Student: How does a nanobody grip a surface that mixes greasy side chains with charges? Covering the former sheds water favorably, but burying the latter without partners costs energy. Our target is the transcription antitermination protein RfaH from Laribacter, possibly just one domain.

Target: MKTVSEEKMHWYLVHTKPRQEQCALQNLQQQGYQCYLPMLATEKLRQGRLVVSEEALFPRYLFIRLGLGQSDKSWAPIRSTRGVNQLVRFGTEPARIDDGLIERLRGHDAARANPEPLFRTGERVRLTDGPFAGIEGIYQMTDGESRVMVLIEFLTRPVVARVAPGSLRKVV

Starting nanobody: QVQLQESGGGLVQAGGSLRLSCAASGSISEAYRMTWYRQAPGKQREWVATMYLNWQLDYASSVEGRFTLSRDNAKNTVYLQMNSLKPEDTAVYYCNLRIARGQYWGQGTQVTVSS

Tutor: Every structure and outcome here is computed rather than measured. Numbering runs sequentially along each chain, not by an antibody scheme, and swaps always belong to the binder.

Student: Take Y32V+R101I. In CDR1, Y32 touches target A41, V52, E54 and A113; in CDR3, R101 forms a salt bridge with target E43.

Tutor: Predicted binding is much weaker, with no reliable pose. Losing the ring, the charge pair or both could be responsible.

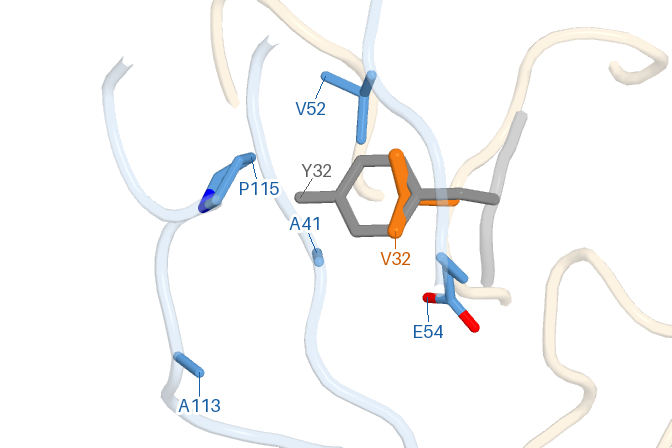
Y32V near target A41, V52, E54 and A113, with the old side chain gray, the new orange and target residues blue. Each close-up shows one of several predicted models, with close polar atoms joined by dashes; only those that persist from model to model count as bonds in the text.

Student: What about Q56I+R98F? Q56 in CDR2 rests on target L25 and L37, while R98 in CDR3 hydrogen-bonds to target A110 and N114.

Tutor: This is predicted to improve binding and becomes the parent sequence. I56 meets target Q22, L25 and M39, and F98 lies against target A113. Nonpolar side chains plausibly suit these greasy spots, though neither swap is isolated.

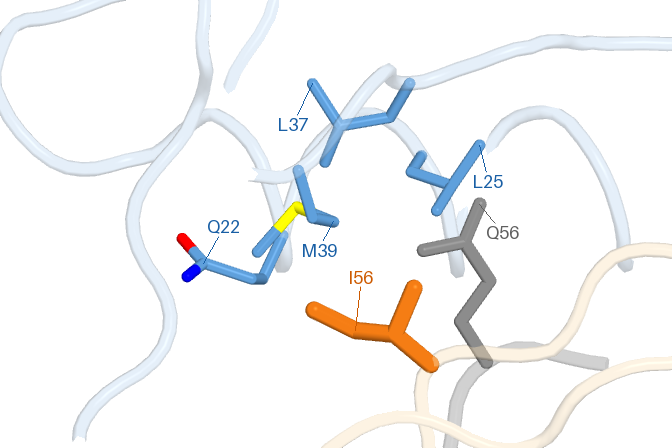
Q56I with target Q22, L25, L37 and M39.

Student: And Y32A+A100G? Y32 contacts target A41, V52 and A113, and A100 in CDR3 grazes target V52.

Tutor: The pair is predicted to be beneficial and is carried forward. The pose shifts: A32 touches target V52 and S53, and G100 makes a backbone-to-backbone hydrogen bond with target V52. Smaller residues may let the loops approach this strand.

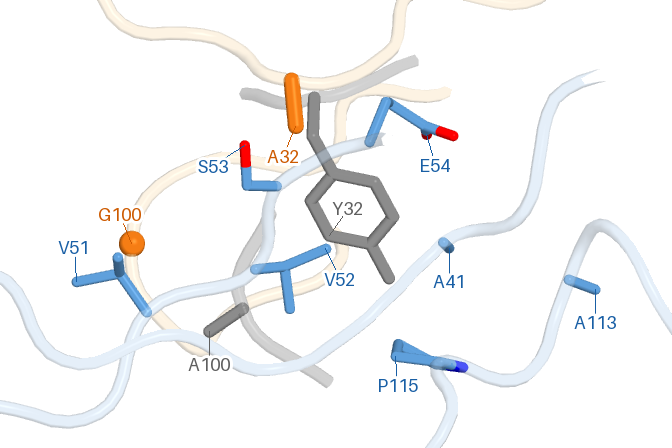
Y32A+A100G with target A41, V52, S53 and A113.

Student: How does F98I+R101Q fare? F98 now sits against target A41, V52 and P115; R101 pairs with target E43 and touches target L50.

Tutor: It is predicted to impair binding severely, leaving the pose uncertain. A flat ring and a positive charge disappear together, so either might matter.

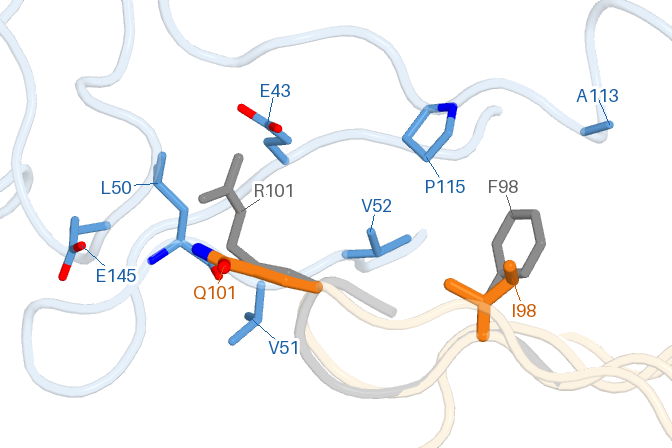
F98I+R101Q laid onto the earlier pose, near target E43, L50, V52 and P115.

Student: Consider N54A+R101Q. N54 in CDR2 has no steady contact, and R101 has its bridge to target E43.

Tutor: Predicted binding is far weaker. The binder docks differently, with Q101 at target G107 and H108. I suspect the lost arginine, though N54 could help shape its loop.

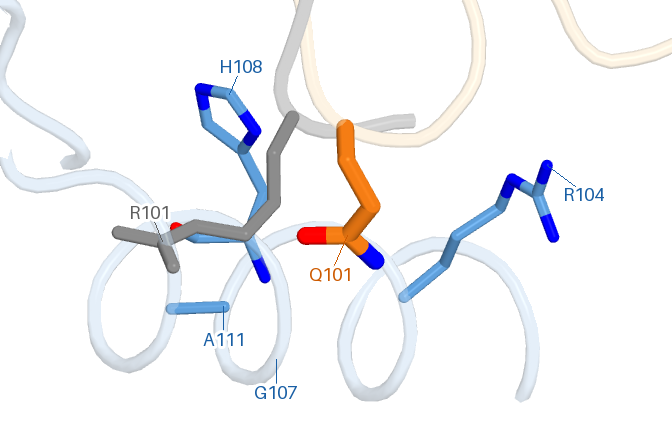
R101Q near target G107 and H108, with the old binder laid onto the new pose.

Student: What of Y52E+R101F? Y52 in CDR2 lies against target M39 and E54, and R101 against target E43 and L50.

Tutor: That is predicted to be strongly deleterious, and no dependable pose emerges. Glutamate may repel target E54, while phenylalanine cannot pair with target E43.

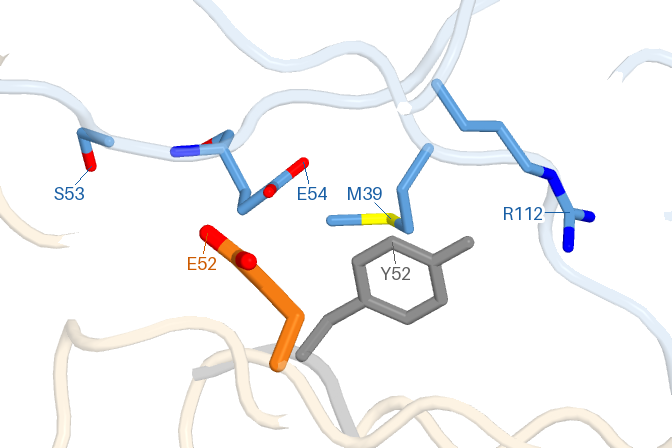
Y52E laid onto the earlier pose, near target M39, E54 and R112.

Student: Suppose we take A32F+Q103Y. A32 touches target V52 and S53; Q103 in CDR3 only brushes target A113.

Tutor: Predicted binding is much weaker, with no clear placement. Tyrosine fitted at 32 earlier, but the shifted pose may leave no room for a ring. Q103Y could also contribute.

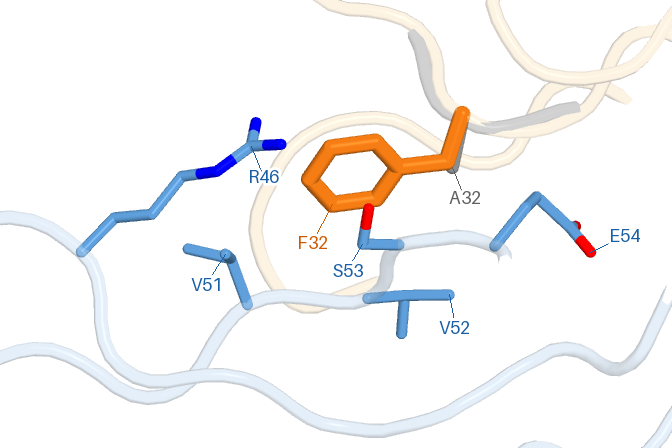
A32F laid onto the earlier pose, near target V52, S53 and E54.

Student: And R33Q+L53G? R33 in CDR1 forms a salt bridge with target E54, which L53 in CDR2 also leans on.

Tutor: These swaps are predicted to impair binding greatly, and the pose is unresolved. That glutamate probably loses both its charge partner and its cover.

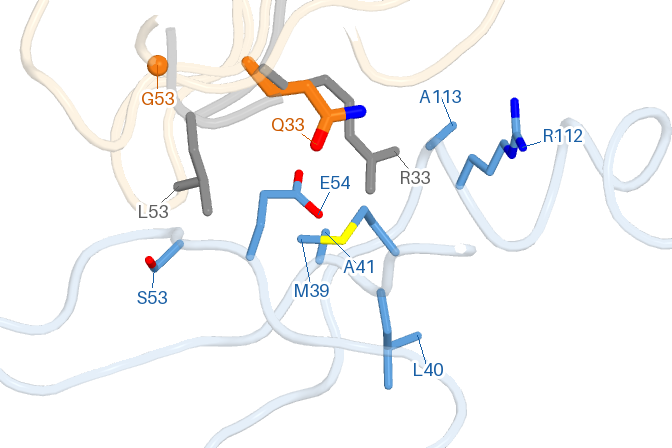
R33Q+L53G laid onto the earlier pose, near target A41, S53 and E54.

Student: What happens with L53M+F98D? L53 contacts target E54, and F98 covers target A41, V52 and P115.

Tutor: Predicted binding is far weaker. In a different pose, M53 reaches target V88 and F90, while D98 has no lasting contact. Aspartate likely suits the ring's nonpolar patch poorly, though methionine may share the blame.

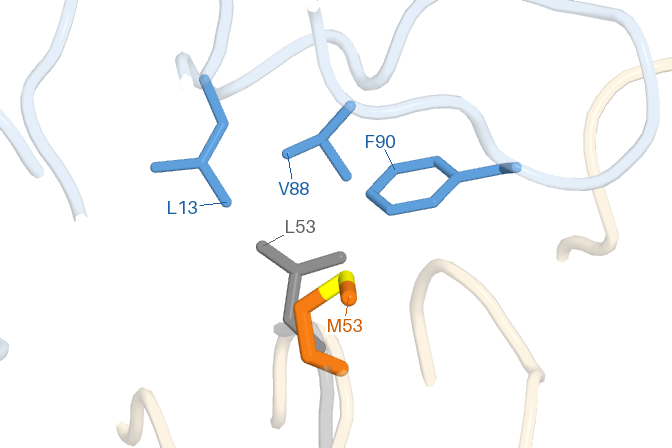
L53M near target L13, V88 and F90, with the old binder laid onto the new pose.

Student: Then Y52W+D58N? Y52 touches target M39 and E54; D58 in CDR2 rests on target Y36 and forms a salt bridge with target R106.

Tutor: The combination is predicted to improve binding, giving a new parent sequence. As the pose shifts, W52 spreads across target M39, L40, A41, E54, R112 and A113. Both W52 and N58 hydrogen-bond to target D109, and N58 also bonds to target L37's backbone. The broader ring may bury more surface, and the amide can donate hydrogen bonds where aspartate cannot.

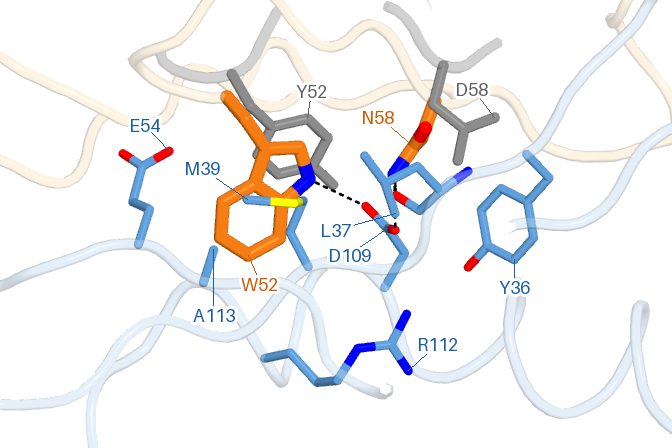
Y52W+D58N with target Y36, L37, M39, E54 and D109.

Student: How about N54A+R101Q on this parent sequence? N54 now hydrogen-bonds to target Q22, and R101 lies against target E43 and P117.

Tutor: It is predicted to be highly deleterious, without a trustworthy pose. Alanine forfeits a side-chain hydrogen bond. R101 lacks a salt bridge in this parent sequence, so its reach may count as well as its charge.

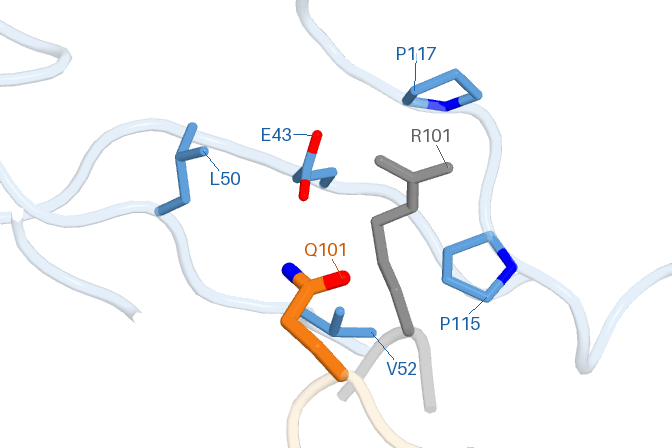
R101Q laid onto the earlier pose, near target E43, L50 and P117.

Student: And L53Y+Y59E? L53 contacts target E54 through side chain and backbone; Y59 in CDR2 skims target R106.

Tutor: Predicted binding is weaker. Y53 still meets target E54 and adds target Q22, while E59 hardly engages target R106. Binder R101 slips from target E43 to L50, but the contacts offer no clear explanation.

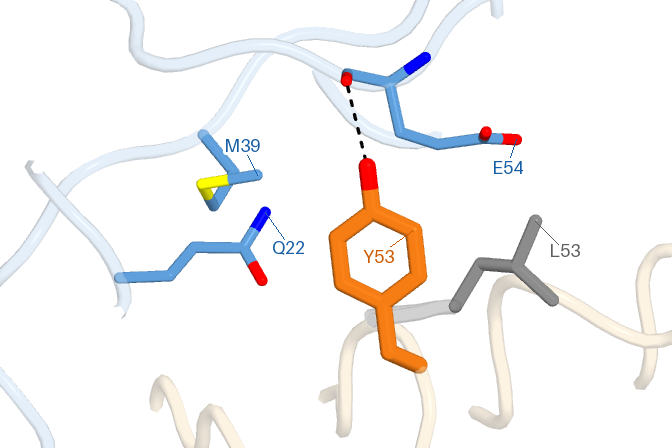
L53Y with target Q22, M39 and E54.

Student: What about W52L+Y59F? W52 spans the patch from target M39 to A113 and bonds to target D109; Y59 grazes target R106.

Tutor: This is predicted to impair binding sharply. L52 keeps only target M39 and E54, although F59 gains a backbone hydrogen bond to target R106. Leucine's smaller surface and lack of a side-chain donor are the likelier cause.

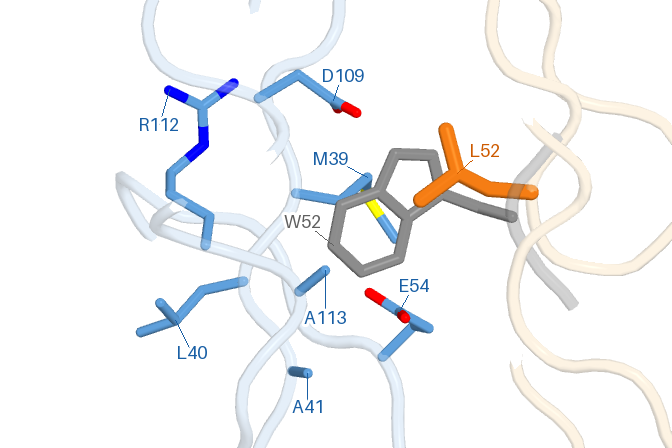
W52L with target M39, A41, E54, D109 and A113.

Student: Consider L53I+N58R. L53 sits on target E54, and N58 touches target Y36 and bonds to target L37 and D109.

Tutor: Predicted binding is much weaker, with no convincing pose. Arginine may be too long for asparagine's niche, and isoleucine's branching could disturb the loop.

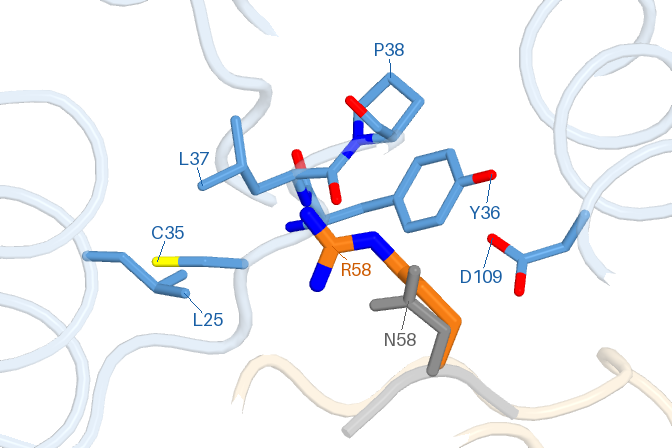
N58R laid onto the earlier pose, near target Y36, L37 and D109.

Student: And N54Y+F98E? N54 bonds to target Q22, while F98 rests on target A113 and N114.

Tutor: The pair is predicted to be strongly deleterious, and the pose is unsettled. Tyrosine may crowd target Q22, and glutamate would put a charge against target A113.

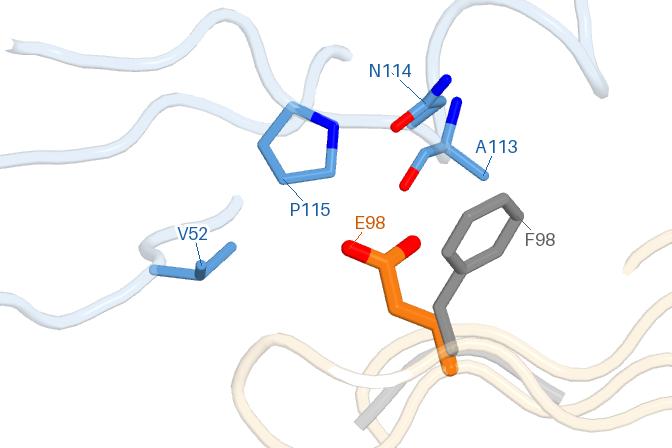
F98E laid onto the earlier pose, near target A113, N114 and P115.

Student: Which design comes out best?

Tutor: The one carrying Y32A+Y52W+Q56I+D58N+R98F+A100G. Its predicted binding is far stronger than the starting nanobody's, with a confidently modelled interface.

Final nanobody: QVQLQESGGGLVQAGGSLRLSCAASGSISEAARMTWYRQAPGKQREWVATMWLNWILNYASSVEGRFTLSRDNAKNTVYLQMNSLKPEDTAVYYCNLFIGRGQYWGQGTQVTVSS

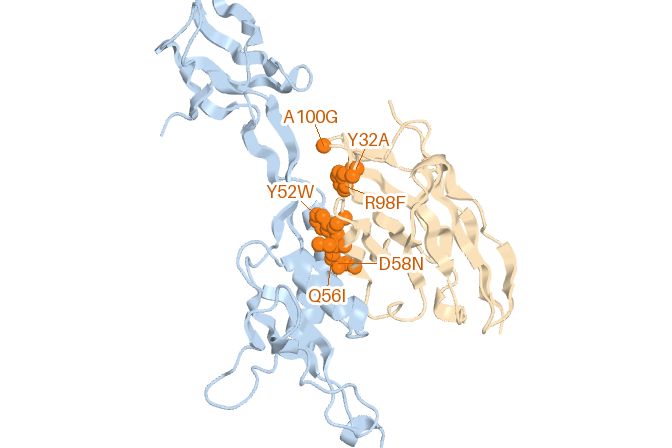
The whole final complex, with the target pale blue, the binder pale orange and side chains that differ from the start as orange spheres.

Student: So what does this target want?

Tutor: The predictions favor a CDR2 that combines nonpolar cover with neutral hydrogen bonding: broad W52 over target M39 and A41, I56 on target L25, L53 against target E54, and the amides N54 and N58 at target Q22 and D109. They also favor aromatic F98 on target A113, small residues at binder 32 and 100, and arginines R33 and R101 beside target E54 and E43. In the binder's framework, W47 and T50 meet target D109, and E64 pairs with target R106.

Since swaps come in pairs, individual preferences remain inferences. Still, the predictions argue against replacing either arginine or L53, shrinking W52, putting acids at binder 52 or 98, and adding bulk at binder 32, 54 or 58.